The target was thioredoxin, a small protein that reduces disulfide bonds in other proteins. The site addressed here by a nanobody was a largely hydrophobic patch of loops and neighboring helix and strand residues, with an exposed tryptophan and a few charged side chains.

Target sequence: MSTITVTDDSFADDVLKSSKPVLVDFWATWCGPCRMVAPVLEEIAAEKPEQLTIAKLDIDANQAVARDFQILSIPTMILFKDGKPVTTIVGAKSKAALLKEIENHL

Starting nanobody: EVQLLESGGGEVQPGGSLRLSCAASGFTFSRYIMSWYRQAPGKQREWVSTITDDGDTFYAESVKGRFTISRDNAKNTLYLQMSSLRAEDTAVYYCAKPFFNNDNGIYVRFSWGQGTLVTVKP

Folding the sequences together gives this model.
Amino acid sequence: MSTITVTDDSFADDVLKSSKPVLVDFWATWCGPCRMVAPVLEEIAAEKPEQLTIAKLDIDANQAVARDFQILSIPTMILFKDGKPVTTIVGAKSKAALLKEIENHL
Amino acid sequence: EVQLLESGGGEVQPGGSLRLSCAASGFTFSRYIMSWYRQAPGKQREWVSTITDDGDTFYAESVKGRFTISRDNAKNTLYLQMSSLRAEDTAVYYCAKPFFNNDNGIYVRFSWGQGTLVTVKP
Repeated sequence: MSTITVTDDSFADDVLKSSKPVLVDFWATWCGPCRMVAPVLEEIAAEKPEQLTIAKLDIDANQAVARDFQILSIPTMILFKDGKPVTTIVGAKSKAALLKEIENHL
Repeated sequence: EVQLLESGGGEVQPGGSLRLSCAASGFTFSRYIMSWYRQAPGKQREWVSTITDDGDTFYAESVKGRFTISRDNAKNTLYLQMSSLRAEDTAVYYCAKPFFNNDNGIYVRFSWGQGTLVTVKP
């Protein structure tokens, strides 16, 4: 699997307790820009399977985590490392821009 | 000023149908995605359906195949045709407009109407 699906129930185990950095993509099915960034995230996941986990969280189905991290727009991607958010990327971005934002944390 | 006025709610028997309307003003209706949300007593507001500015439609799994979202941009009106109604569809239904949407993202803070109550009798 190139990416994992996380939920309000699985977030602590899959993201906060992960031994690898986890980039969490907050999205919704009706969000056009979210769909444009999805293949970029799949490429990154395929290229860096040992350095990074890519996780996706649907904000309509999982309102508690989205509220806890104060998601105001989608897509928003938050990189978690050692159980803590270390960078936040707001809006659809190119692969190069995403890698630039996260590479120093990997 | 953005105004959203829902109507068409009421009491209905299980299996029945209702058509909700949302009259919109104060913004260029045709440029925005528009959504229906609902809130049952004691529960959080939940997403029901969205129609994009170019007419693509999206539905929550719980309503897929039973509800149809549509828009009439000439009348600045959003619709929700509900059929095969069930007791769990009982809720206040809200029309929702994001503060903005563009090619990079969609703001998930919404302008809301006052809501219209749908009651499906047990």

All structures and binding effects described here were computed, and only experiments could confirm them. Nanobody residues are numbered sequentially, not by an antibody scheme.

At the start, the binder's Ile33, Trp47, Thr50, Phe58 and Ile106 surrounded target Trp30. In the binder's CDR3 loop, Asn104, Ile106 and Val108 formed backbone-to-backbone hydrogen bonds with target Ala92, Ile74 and Leu72, respectively. Each candidate was built from, and compared with, the best design so far, called the parent sequence.

The first candidate combined Phe58 to Tyr in CDR2 with Val108 to Leu. Phe58 had rested against target Thr29, Trp30 and Arg35, and Val108 against target Ile59, Leu72 and Ile74. Computed binding went up, and both replacements were carried forward. Tyr58 made a hydrogen bond to target Arg35, while the longer Leu108 kept the valine's contacts and also reached target Ser73. Either could have contributed.

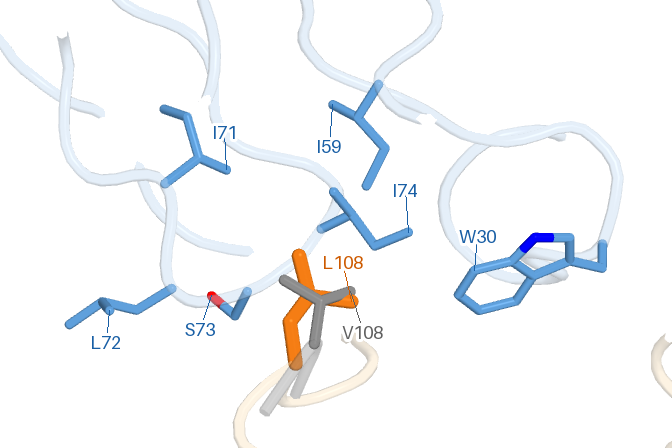
Val108 to Leu, with the old side chain gray, the new one orange, and target residues including Ile59, Leu72 and Ile74 blue. These views use one predicted model apiece and draw its polar contacts as dashes; the text goes by what most predictions agree on, which may be fewer bonds.

Ile33 to Arg changed a CDR1 residue that lay against target Trp30. It was predicted to diminish binding sharply. The nanobody could no longer be placed reliably, perhaps because a long, charged side chain was a poor substitute for a compact hydrophobic one beside the ring.

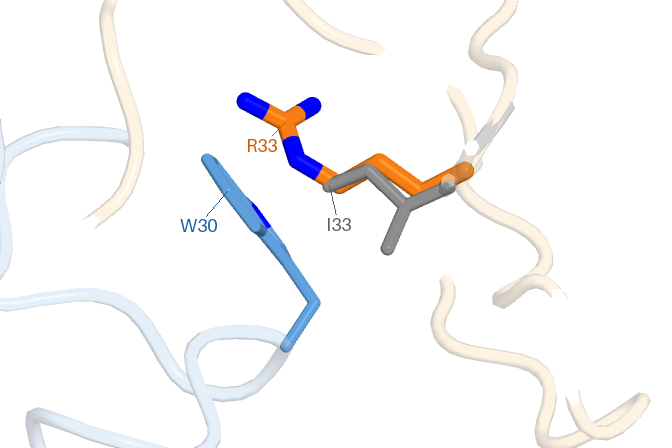
Ile33 to Arg, with target Trp30.

In CDR3, Tyr107 to Arg replaced a ring that contacted target Ser73. By the model, this candidate was far less likely to bind. No dependable structure emerged, so a poor tolerance for positive charge here was only a possible explanation.

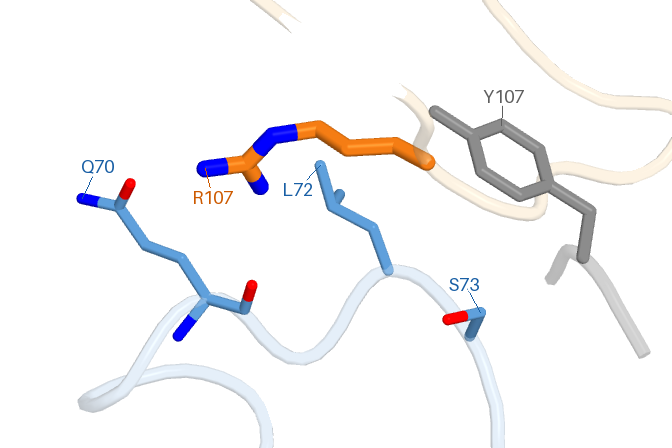
Tyr107 to Arg, laid onto the parent's pose, with target Gln70, Leu72 and Ser73.

Thr50 to Phe, in CDR2, came together with Asp103 to Met, in CDR3. Thr50 had packed against target Trp30, whereas Asp103 had only grazed target Pro33 and Ala92. The predicted effect was strongly negative, and the binding geometry became uncertain. A phenyl ring may have crowded the tryptophan, but the two replacements could not be judged separately.

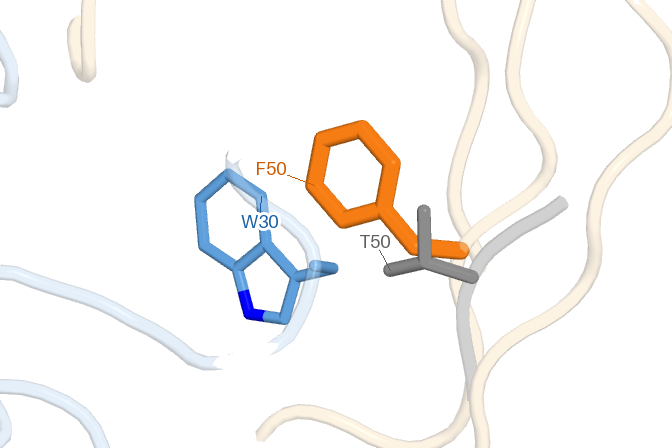
Thr50 to Phe, with target Trp30.

Tyr58 to Arg exchanged the residue that touched target Thr29 and Trp30 and hydrogen-bonded to target Arg35. Computed binding went down steeply. The new arginine still contacted the tryptophan but sat close to the like charge of Arg35. Repulsion and the lost ring probably outweighed a new salt bridge between binder Asp56 and that target arginine.

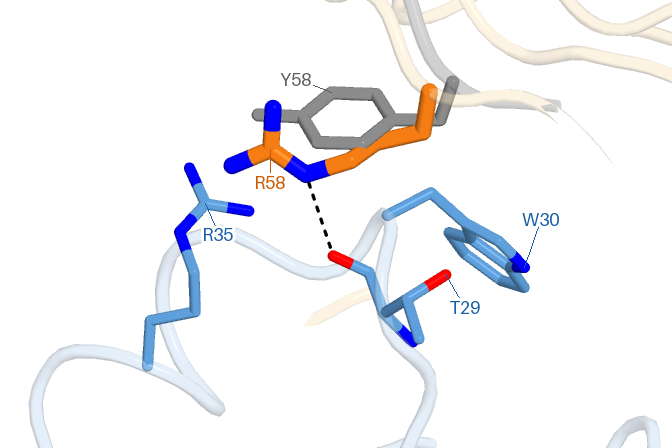
Tyr58 to Arg, with target Thr29, Trp30 and Arg35.

Thr50 to Lys altered the small neighbor of target Trp30, this time alone. It was predicted to destabilize the complex greatly, and no trustworthy pose was found. The lysine may have been too long for the space, with a charge that was costly to bury.

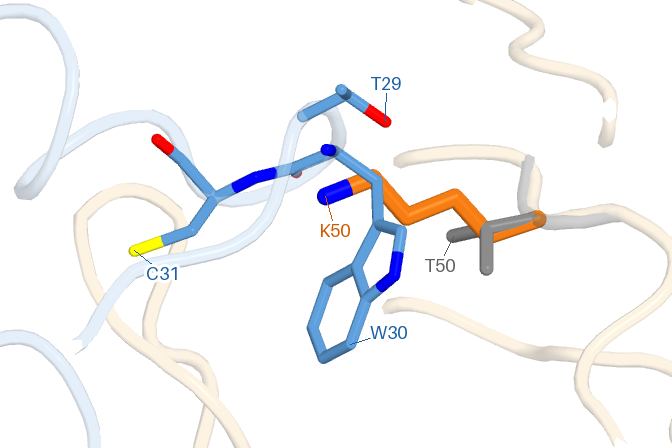
Thr50 to Lys, laid onto the parent's pose, with target Thr29, Trp30 and Cys31.

Gly105 to Ile added a side chain where CDR3 had only brushed target Pro33, Ile74 and Pro75. It was predicted to boost binding greatly, and this candidate became the parent sequence. Ile105 settled against target Ser73, Val90 and Gly91, probably burying surface that glycine had left uncovered.

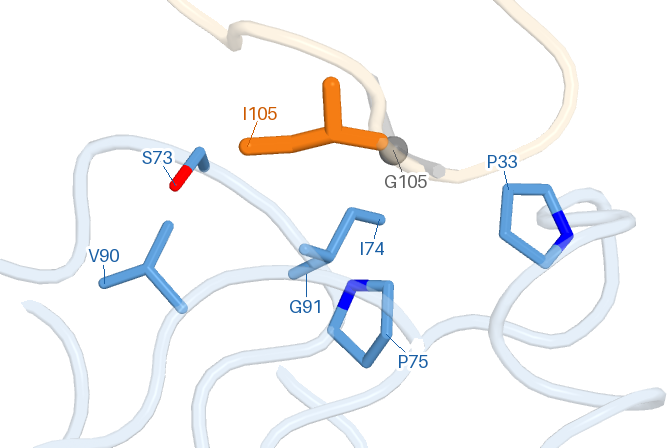
Gly105 to Ile, with target Pro33, Ser73, Ile74, Pro75, Val90 and Gly91.

Tyr32 to Ser involved a CDR1 residue with no consistent target contact. Computed binding went far down. Serine made no consistent contact either, so the interface did not explain the loss. The tyrosine may have supported the binder's own loops.

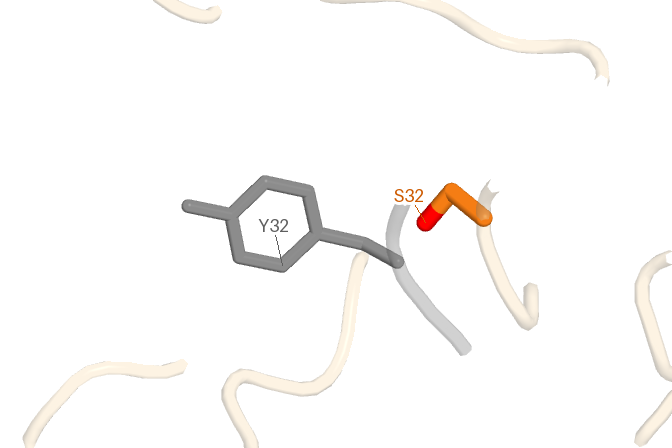
Tyr32 to Ser, with no target residue near enough to draw.

Tyr107 to Glu put an acid in place of the ring beside target Ser73. Predicted binding was essentially unchanged, and the parent sequence stayed. Glu107 only skimmed target Leu72 and Ser73, while binder Leu108 gained contact with target Ile71. The ring therefore seemed dispensable.

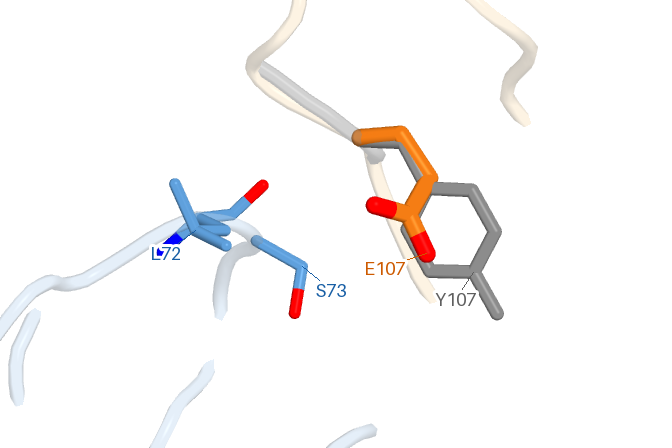
Tyr107 to Glu, with target Leu72 and Ser73.

Asn102 to Ile changed a CDR3 residue in marginal contact with target Pro33. The model made this candidate much less likely to bind. Ile102 remained just as marginal, and binder Leu108 even gained contacts with target Trp30 and Ile71, leaving the result unexplained. Asparagine may have favored a loop shape that the branched isoleucine could not easily adopt.

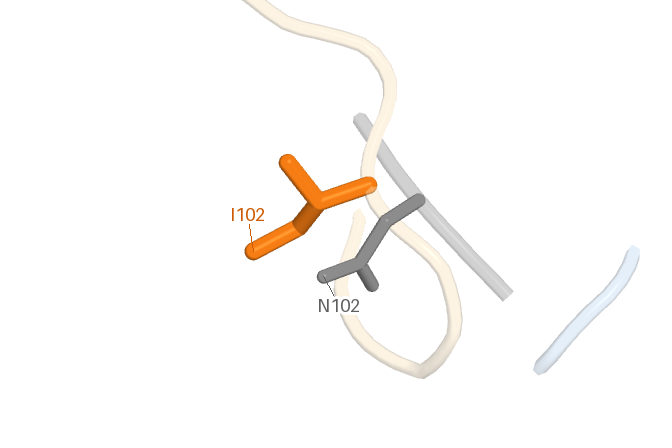
Asn102 to Ile, with no target residue near enough to draw.

Arg109 to Met removed a CDR3 charge that lightly touched target Leu72. The predicted effect was neutral, and the replacement was not kept. Methionine made the same faint contact, suggesting that the charge mattered little.

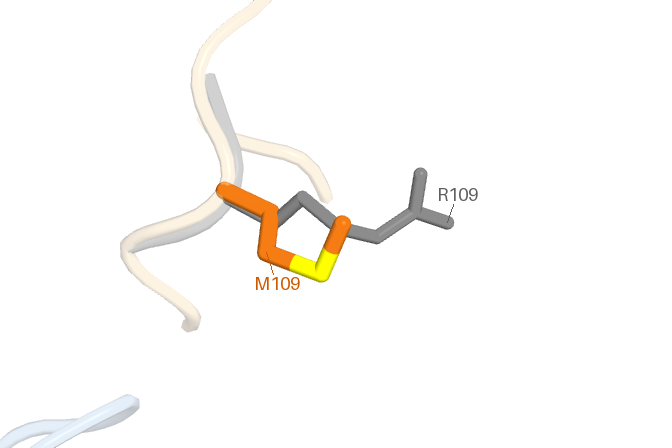
Arg109 to Met, with no target residue near enough to draw.

Tyr107 to Ser placed a small polar residue where the ring had met target Ser73. The predicted effect was positive, and Ser107 joined the parent sequence. It made only glancing contact with target Leu72 and Ser73, but binder Leu108 now reached target Trp30 and Ile71. A small, uncharged residue may have let the loop settle better than tyrosine, arginine or glutamate did. The added leucine contacts could not be the whole explanation, since they had also appeared with Asn102 to Ile.

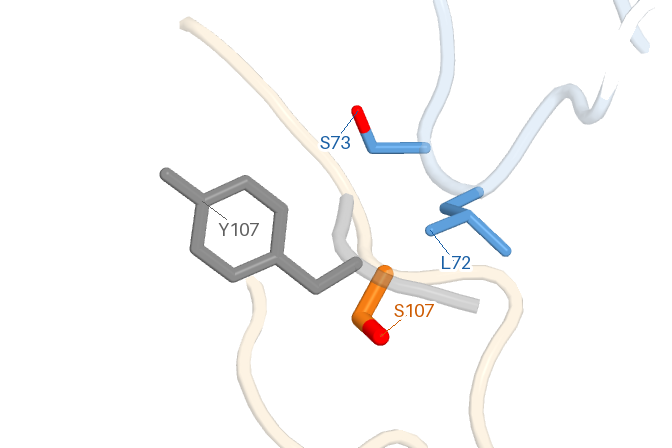
Tyr107 to Ser, with target Leu72 and Ser73.

Thr50 to Arg was paired with Arg109 to Lys. In the parent sequence, these residues lay against target Trp30 and Leu72, respectively. The pair was predicted to diminish binding severely, although both contacts persisted and Arg50 formed a salt bridge with target Asp60. The earlier lysine and methionine results made position 50 the likelier cause, perhaps because the salt bridge could not repay the cost of fitting a large, charged residue there.

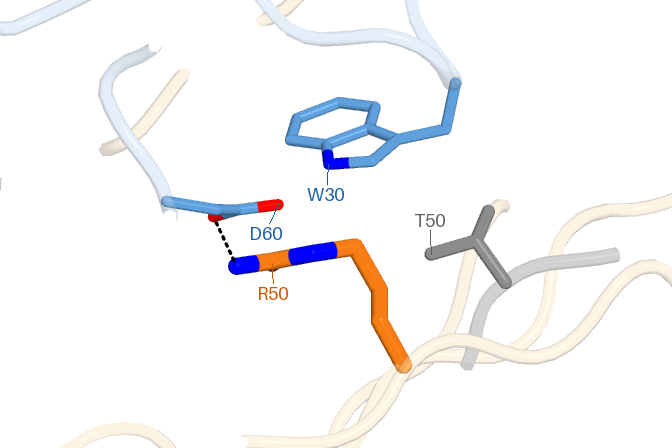
Thr50 to Arg, with target Trp30 and Asp60.

Ile106 to Pro changed a residue that contacted target Trp30, Cys31 and Pro33 and shared a backbone hydrogen bond with target Ile74. It was predicted to destabilize the complex strongly, leaving no reliable arrangement to inspect. Proline lacks an amide hydrogen and restricts the backbone, so it plausibly disrupted both the bond and the packing.

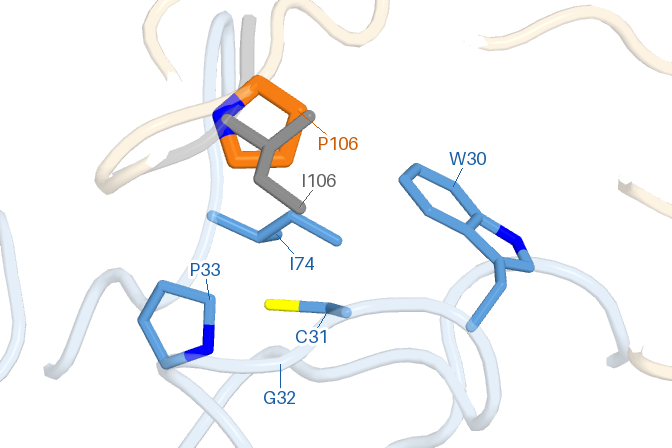
Ile106 to Pro, with target Trp30, Cys31, Gly32, Pro33 and Ile74.

Tyr58 to Phe restored the starting residue where tyrosine touched target Thr29 and Trp30 and hydrogen-bonded to target Arg35. Computed binding held about level, and Tyr58 was retained. Phenylalanine kept the packing without the hydrogen bond, suggesting that the ring mattered most. This also hinted that Leu108 had driven the first candidate's gain, though the surrounding sequence had since changed.

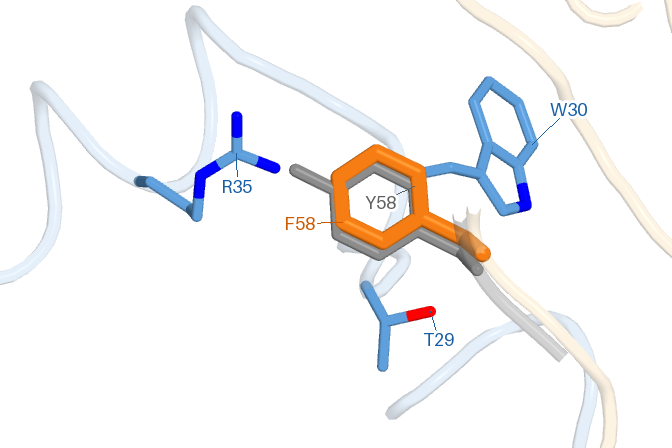
Tyr58 to Phe, with target Thr29, Trp30 and Arg35.

Thr50 to Ser accompanied Ile105 to Tyr. The threonine had contacted target Trp30, and the isoleucine target Ser73, Val90 and Gly91. By the model, this candidate was about as likely to bind as the parent sequence, which stayed in place. Ser50 still met the tryptophan, while Tyr105 packed only against target Ser73. Both replacements may have been tolerated, or their effects may have canceled.

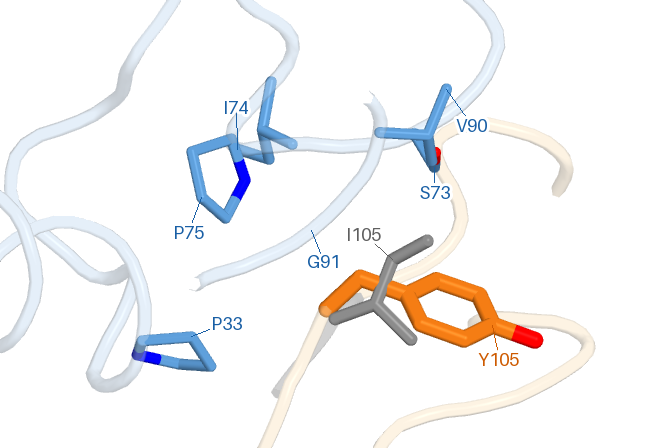
Ile105 to Tyr, with target Pro33, Ser73, Ile74, Pro75, Val90 and Gly91.

The best design overall carried Phe58 to Tyr, Gly105 to Ile, Tyr107 to Ser and Val108 to Leu. Its interface was modeled with confidence, and it was predicted to be far more likely to bind than the starting nanobody.

Final sequence: EVQLLESGGGEVQPGGSLRLSCAASGFTFSRYIMSWYRQAPGKQREWVSTITDDGDTYYAESVKGRFTISRDNAKNTLYLQMSSLRAEDTAVYYCAKPFFNNDNIISLRFSWGQGTLVTVKP

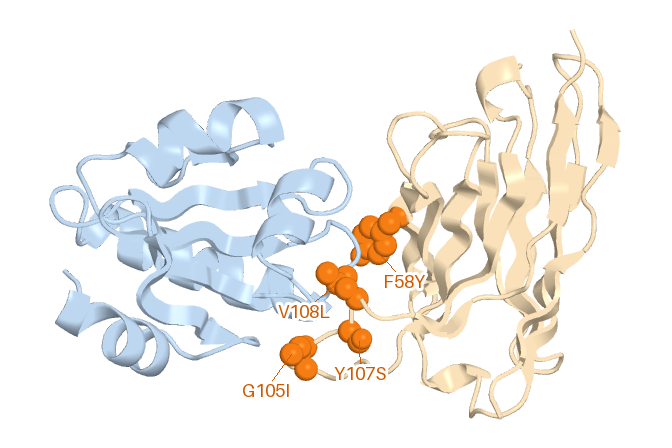
The final complex, with the target pale blue, the binder pale orange, and side chains that differ from the start as orange spheres.

The predictions favored a binder that enclosed target Trp30 with uncharged side chains: isoleucine at 33, the framework's Trp47, a small residue at 50 and an aromatic ring at 58. In CDR3, they favored backbone hydrogen bonds from positions 104, 106 and 108 to target Ala92, Ile74 and Leu72, supported by hydrophobic packing from Ile105, Ile106 and Leu108. Serine did best at binder position 107, and position 109 did not appear to need a charge. The predictions argued against arginine at binder positions 33, 58 and 107, long or bulky residues at 50, and proline at 106. They also favored keeping binder Tyr32 and Asn102, even though these had little or no contact with the target.